Q: What is the target, and what is its site like?

A: It is shikimate kinase, which phosphorylates shikimate on the route to aromatic amino acids. The site spans helices and loops, mixing hydrophobic patches with charged residues. Every structure and binding outcome here is computed rather than measured.

Q: The target sequence is: MRLIVIHGPAASGKLTVAKELAALTGLPLFHNHLVVDALLSVFRFGSPAFVELREKIWMDVFAAAAAENRSLIFTFHPEASVAPDFPARVAALVGGAGGQVDFVALTCAPDIIETRIEAPARQASGKLSSLALYNELEAKGAFAYPPLPPAAVEIDSGTTEPDEAARLIRETLGLR

The starting design, a 67-residue helical minibinder, is: GEAERQERARIQRLMIMLMKTHPKFAAILEAEGFDENDPSGDEESYQILIDLFPYFLDVREEEAAAQ

Predicted structure:
Amino acid sequence: MRLIVIHGPAASGKLTVAKELAALTGLPLFHNHLVVDALLSVFRFGSPAFVELREKIWMDVFAAAAAENRSLIFTFHPEASVAPDFPARVAALVGGAGGQVDFVALTCAPDIIETRIEAPARQASGKLSSLALYNELEAKGAFAYPPLPPAAVEIDSGTTEPDEAARLIRETLGLR
Amino acid sequence: GEAERQERARIQRLMIMLMKTHPKFAAILEAEGFDENDPSGDEESYQILIDLFPYFLDVREEEAAAQ
């Protein structure tokens, strides 16, 4: 079985590319927003229970999928509450069950991210921009995370359409 | 120190204001007691918002892509 992990910065098109890849390959898509939304119905974002259960759900799904020889697509943003050793533990879990984890890294230029993020018109006099705040925080290292395992595929999602990105991922990884 | 807390409070206010423009994130922030008029600047509240902000940006990008 194959676990395909798509990761990248905020607004890099992770879910859009993942949806195209799922449509192209027929693989199930288990994106992290499913897990986050389920847990937010009961727990505060970032609470100890939220962080613990989020990882437990991830790992239990991957273990069960590997046990059934079931390939899947997963997407996430590696923010600070994600355990630094989580990617290595996922690779060990899946590899120990005879599967393989493939990391797909998306990149996207900040100016292209801005075109994907709509600013509320309500702040017209203040000109508040989601990208301006994101870049200020990025420059301060607010979104820093440990290095992920080497990507089998790296895609500039700012210059590559989602359907072409999905074709490149499928081809490079040797998926049907 | 106090200067760092004030800087965190400034950034918290901006993040709260931006995220409350989306109904889903407005509900999350209200349930957790975040108020743009009373940003604490404490490290725990700041980090929760920092971790949530990329999720907010992803949701907006996904919604824009679906249009």
């Amino acid at each position: 079985m194959r676990l395909i992990v798509i990761h990248g910065p905020a607004a890099s098109g992770k879910l859009t590319v993942a949806k195209e890849l799922a449509a192209l390959t027929g693989l199930p898509l288990f994106h992290n927003h499913l897990v986050v939304d389920a847990l937010l119905s009961v727990f505060r974002f970032g609470s100890p229970a939220f962080v613990e259960l989020r990882e437990k759900i991830w790992m239990d799904v991957f273990a069960a999928a590997a046990a059934e020889n079931r390939s899947l697509i997963f997407t996430f943003h590696p923010e600070a509450s994600v355990a630094p050793d989580f990617p290595a533990r996922v690779a060990a879990l899946v590899g120990g069950a005879g599967g393989q984890v493939d990391f797909v890294a998306l990149t996207c230029a900040p100016d292209i991210i801005e075109t994907r993020i709509e600013a509320p018109a309500r702040q017209a006099s203040g000109k508040l921009s989601s990208l301006a705040l994101y870049n200020e925080l990025e420059a301060k290292g607010a979104f820093a995370y440990p290095p992920l395992p080497p990507a089998a595929v790296e895609i500039d999602s700012g210059t590559t359409e989602p359907d072409e990105a999905a074709r490149l991922i499928r081809e490079t990884l040797g998926l049907r | 120190g106090e200067a760092e807390r004030q800087e965190r409070a400034r950034i918290q206010r901006l993040m709260i204001m931006l995220m409350k423009t989306h109904p889903k994130f407005a509900a999350i922030l209200e349930a957790e007691g975040f108020d743009e008029n009373d940003p604490s600047g404490d490290e725990e509240s700041y980090q929760i918002l920092i971790d949530l902000f990329p999720y907010f940006l992803d949701v907006r990008e996904e919604e824009a892509a679906a249009q």

Is predicted binding worse or better with F53I?

A: Neither; about unchanged. In binder helix 3, isoleucine keeps target Phe143 and trades Leu133 and Tyr134 for Leu137, apparently an even hydrophobic exchange. The start remains the current lead, on which each mutant builds until a better one replaces it.

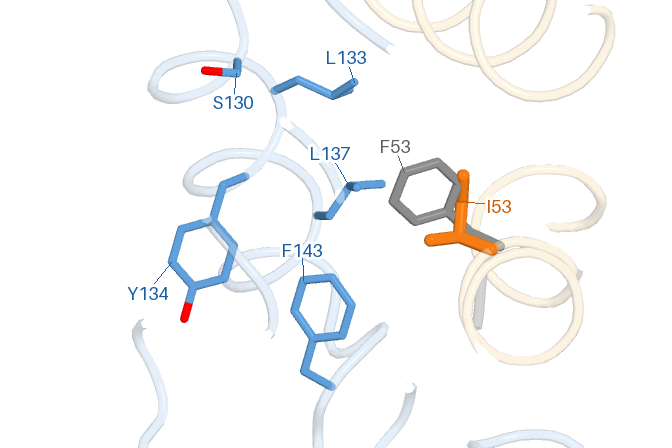
F53I near target Leu133, Tyr134, Leu137 and Phe143, with the old side chain gray, the new orange and target residues blue. Each close-up shows one of several predicted models, with close polar atoms joined by dashes; the text goes by what most predictions agree on, which may be fewer bonds.

Q: Do I11Y, K24L, E32Y and Y55T render the binder less effective?

A: Yes, it is predicted to be less effective. Binder Tyr11 and Tyr32 add contacts, but Leu24 gives up a salt bridge to target Asp37, and Thr55 no longer reaches target His33, Val36 or Asp37. Those losses may outweigh the gains.

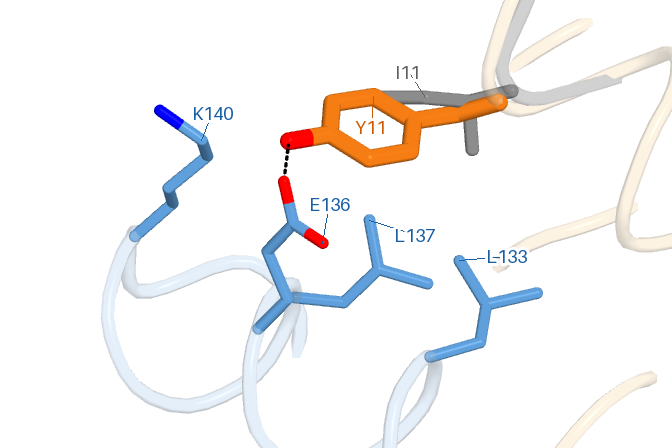
I11Y beside target Leu133, Glu136, Leu137 and Lys140.

Q: What verdict would you give I11M?

A: Neutral; modelled binding is flat. This helix 1 methionine keeps target Leu137 and also reaches Leu133 and Glu136, without evident benefit.

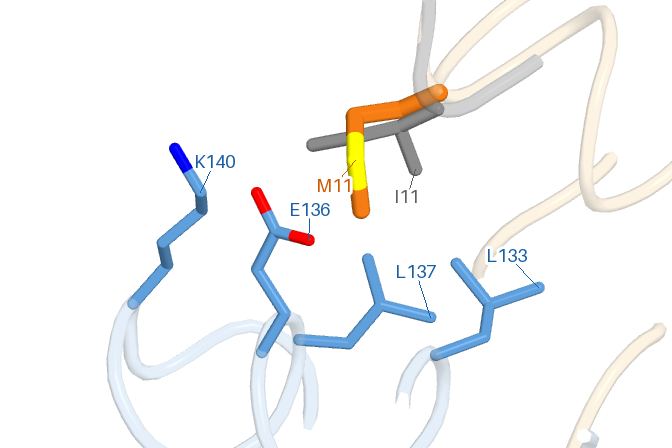
I11M with target Leu133, Glu136 and Leu137.

Q: Does the E61F mutant lose affinity?

A: No, predicted affinity is preserved. The helix 3 ring retains target Ala11 and Arg116 and adds Gly13, suggesting that the charge is dispensable.

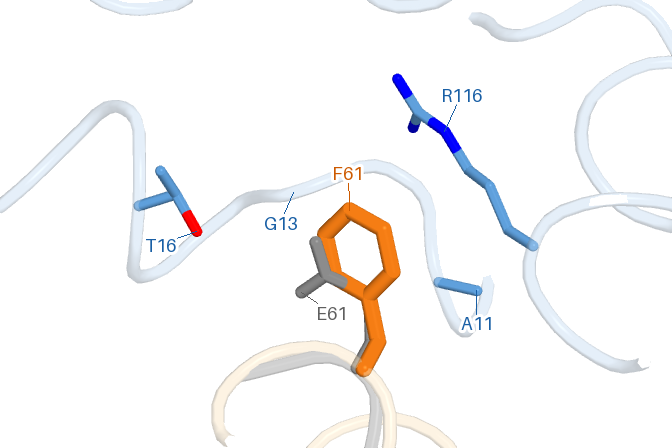
E61F near target Ala11, Gly13 and Arg116.

Q: Is binding worse or better with L57W?

A: Neither, by prediction. Tryptophan in helix 3 stays against target Ile117 but exchanges Ala10 and Tyr134 for Ser130, so the bulk seems merely to shift contacts.

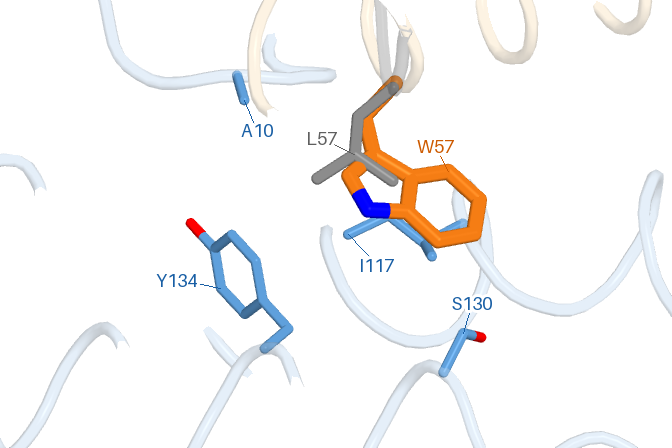
L57W among target Ala10, Ile117, Ser130 and Tyr134.

Q: Does P54L render the binder less effective?

A: No, more effective in the prediction, and this becomes the current lead. Leucine meets target His77 and Phe143 as proline does, while binder Asp51 gains a hydrogen bond to target Ser81. Proline lacks a backbone NH, so replacing it may steady helix 3.

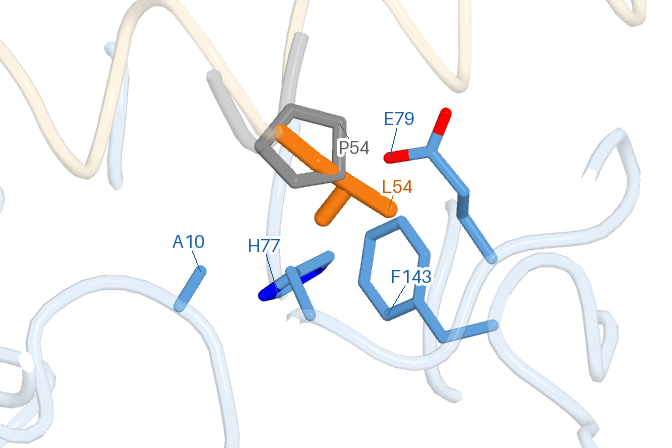
P54L beside target His77 and Phe143.

Q: What is your verdict on M17Q, L52F, D58R and E61N?

A: Unfavourable; computed binding goes down. Binder Arg58 reaches target His77 and Glu79 but forfeits aspartate's salt bridge to target Lys14 and hydrogen bond to the Ala11 backbone. The charge reversal is a plausible cause, though binder Gln17 and Asn61 also shed contacts.

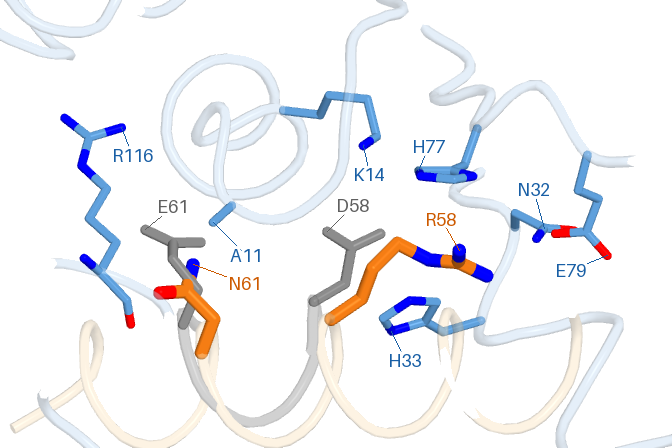
D58R and E61N near target Ala11, Lys14, His77, Glu79 and Arg116.

Q: Does the Y55F mutant lose affinity?

A: No, affinity is expected to hold. The hydrogen bond to target Asp37 disappears, but the ring still rests on His33 and Val36, so the hydroxyl looks unnecessary.

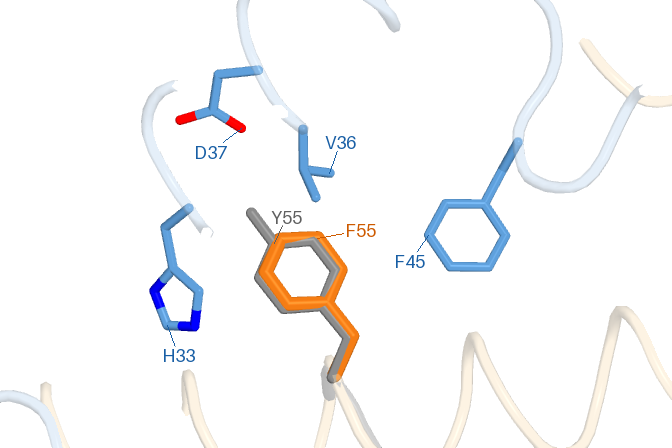
Y55F with target His33, Val36 and Asp37.

Q: Is binding worse or better with E32G?

A: Better, as modelled, and E32G joins P54L in the current lead. Glycine in helix 2 only grazes target Arg44, losing glutamate's packing and hydrogen bond with target Phe45. Binder Phe53 picks up target Tyr134, but the contacts do not readily explain the improvement.

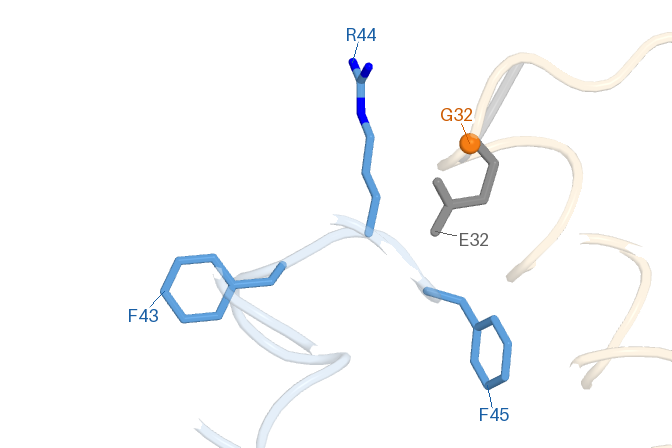
E32G beside target Arg44 and Phe45.

Q: Does M15Y make the binder less effective?

A: Yes, predicted binding weakens. The helix 1 tyrosine keeps target Leu133 and adds Leu137, so lost contact is no explanation. A rigid, polar-tipped ring may suit these leucines poorly.

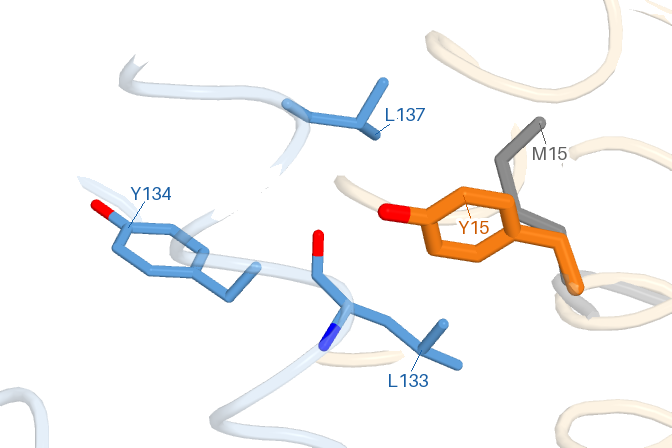
M15Y near target Leu133 and Leu137.

Q: What verdict would you give M17R, D38N, I50V and D51G?

A: Unfavourable; modelled binding falls. Binder Gly51 loses hydrogen bonds to target Ser81 and most contact with Phe45 and Glu79, while binder Val50 falls short of target Leu137. Trimming helix 3 probably costs something, though no edit is isolated.

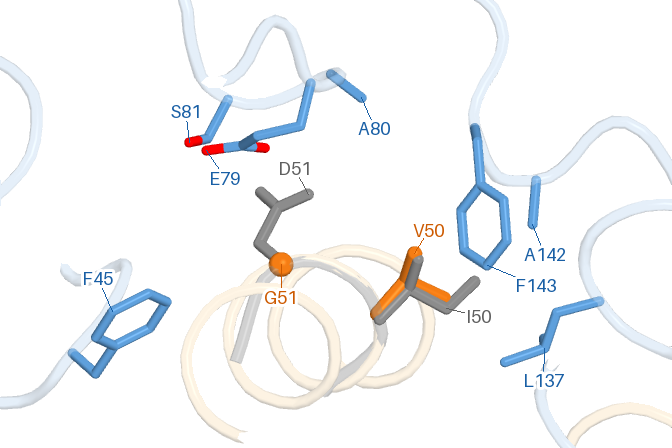
D51G and I50V with target Phe45, Glu79, Ser81 and Leu137.

Q: Does the E61Q mutant lose affinity?

A: No, computed affinity is preserved. Glutamine touches target Ala11 just as glutamate does, again suggesting that this position needs no charge.

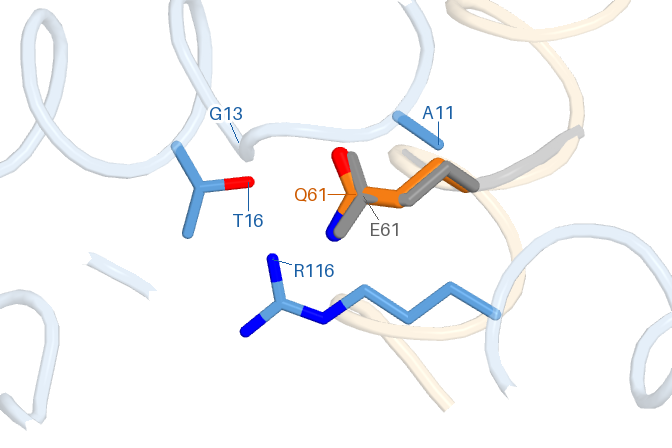
E61Q beside target Ala11 and Arg116.

Q: Is binding worse or better with Q47R, D51L, L52I and D58G?

A: Far worse, by prediction. Binder Leu51 keeps its packing but cannot hydrogen-bond to target Ser81 through its side chain. Binder Gly58 loses target Lys14 and Ala11, and binder Arg47 leaves target Ala80. Removing both aspartates may strip helix 3 of its polar anchors.

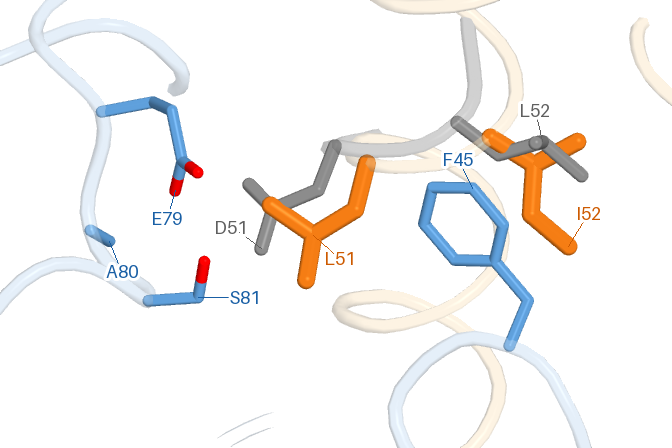
D51L and L52I near target Phe45, Glu79 and Ser81.

Q: Do M17E, I50F, Y55F and E62P render the binder less effective?

A: Yes, less effective as modelled. Binder Phe50 loses target Leu137, and binder Pro62 loses target Leu15 and may distort helix 3. Y55F is neutral alone, which casts suspicion on the other edits.

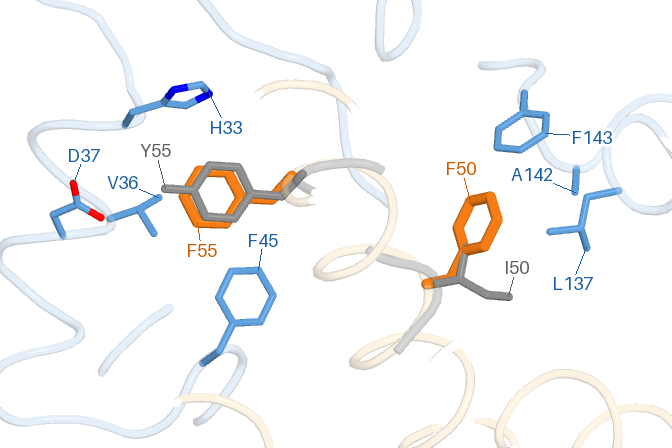
Y55F and I50F with target His33, Val36, Ala142 and Phe143.

Q: What is your verdict on M15L, L18E, F56Y and R60A?

A: Neutral; predicted binding is level. Binder Glu18 gains hydrogen bonds to target Ser129 and Ser130, while binder Ala60 loses arginine's bonds to target Ile117, Pro120 and Ser130. These changes may cancel.

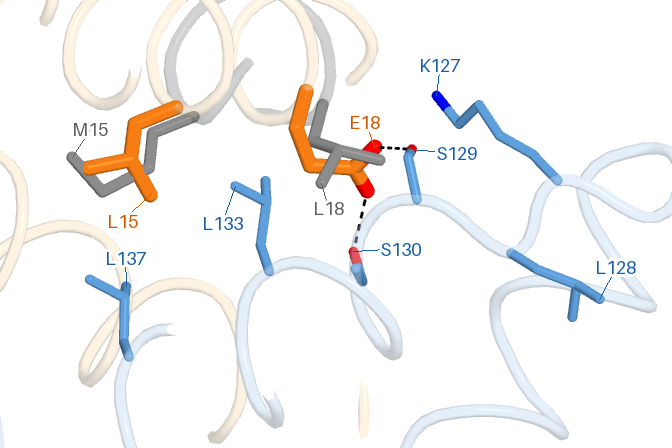
L18E and M15L near target Ser129, Ser130 and Leu133.

Q: Does the mutant with E4A, M15L, Y46L and Y55F lose affinity?

A: No, it gains predicted affinity and becomes the current lead. Binder position 15 shifts from target Leu133 to Leu137, and binder Phe55 keeps target His33 and Val36 without the Asp37 bond. Binder Ala4 and Leu46 make no lasting contact. Hydrophobic fit may improve, but no single edit earns the credit.

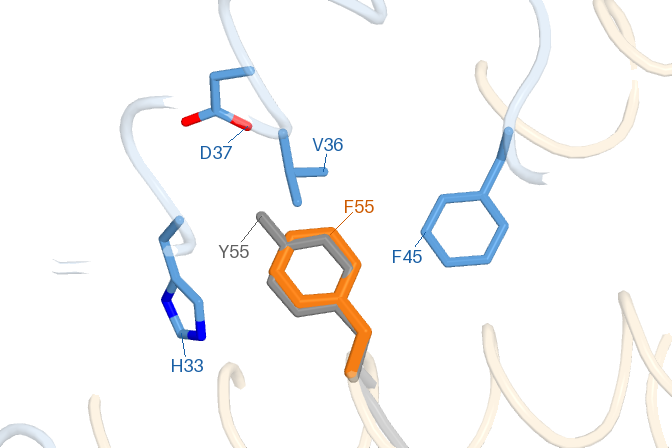
Y55F beside target His33, Val36 and Asp37.

Q: Is binding worse or better with R10I?

A: Neither; computed binding is about the same. Helix 1 loses its salt bridge to target Glu136, which seems expendable, while binder Leu46 gains contact with target Lys140.

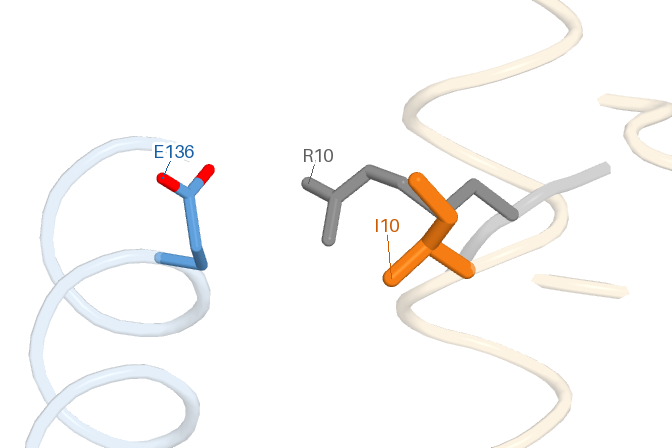
R10I near target Glu136.

Q: Do L18H, L52Y, L57M and E62D make the binder less effective?

A: Yes, far less effective in the prediction. Binder His18, Tyr52 and Met57 all add contacts, but the shorter Asp62 loses a hydrogen bond to target Thr16 and a salt bridge to target Lys19. That may contribute, though the contacts hardly explain so large a drop.

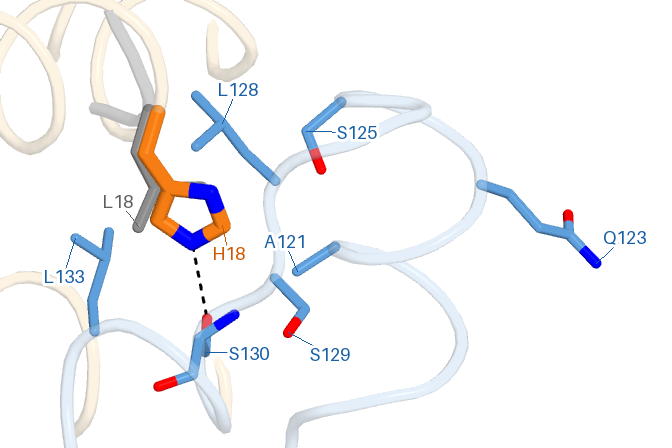
L18H among target Ala121, Ser129, Ser130 and Leu133.

Q: Which design is best overall?

A: The one carrying E4A, M15L, E32G, Y46L, P54L and Y55F. It is predicted to bind far better than the start, with a confidently modelled interface. Its sequence is: GEAARQERARIQRLLIMLMKTHPKFAAILEAGGFDENDPSGDEESLQILIDLFLFFLDVREEEAAAQ

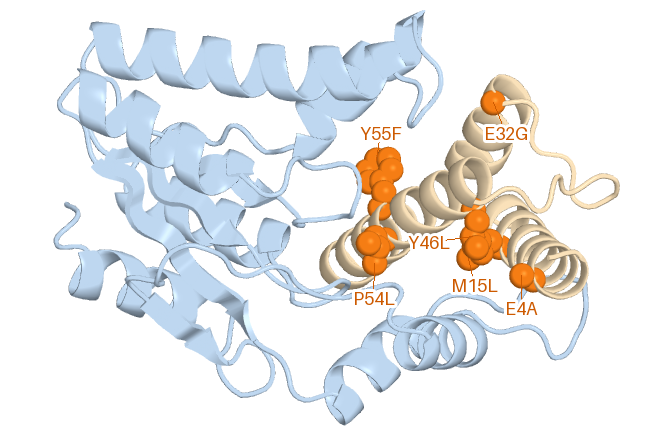
The final complex, with the target pale blue, the binder pale orange and side chains that differ from the start as orange spheres.

Q: What does this target want from a binder?

A: The predictions favour an interface carried mainly by helix 3. Its hydrophobic centre sets binder Leu54 against target Ala10 and Phe143, an aromatic ring at 55 against target His33 and Val36, and a nonpolar residue at 53 against target Leu137 and Phe143. Acidic binder residues flank it: Asp51 for the target's Ala80–Ser81 loop, Asp58 for target Lys14 and Ala11, and Glu62 for target Thr16 and Lys19. Elsewhere on the binder, the predictions favour glycine over glutamate at 32 and leucine or methionine over tyrosine at 15, while positions 10, 11 and 61 tolerate some change.

They argue against proline at 54 and against replacing those acidic residues, although the evidence on the acids comes only from combined edits. Extra contact alone is no assurance of better predicted binding.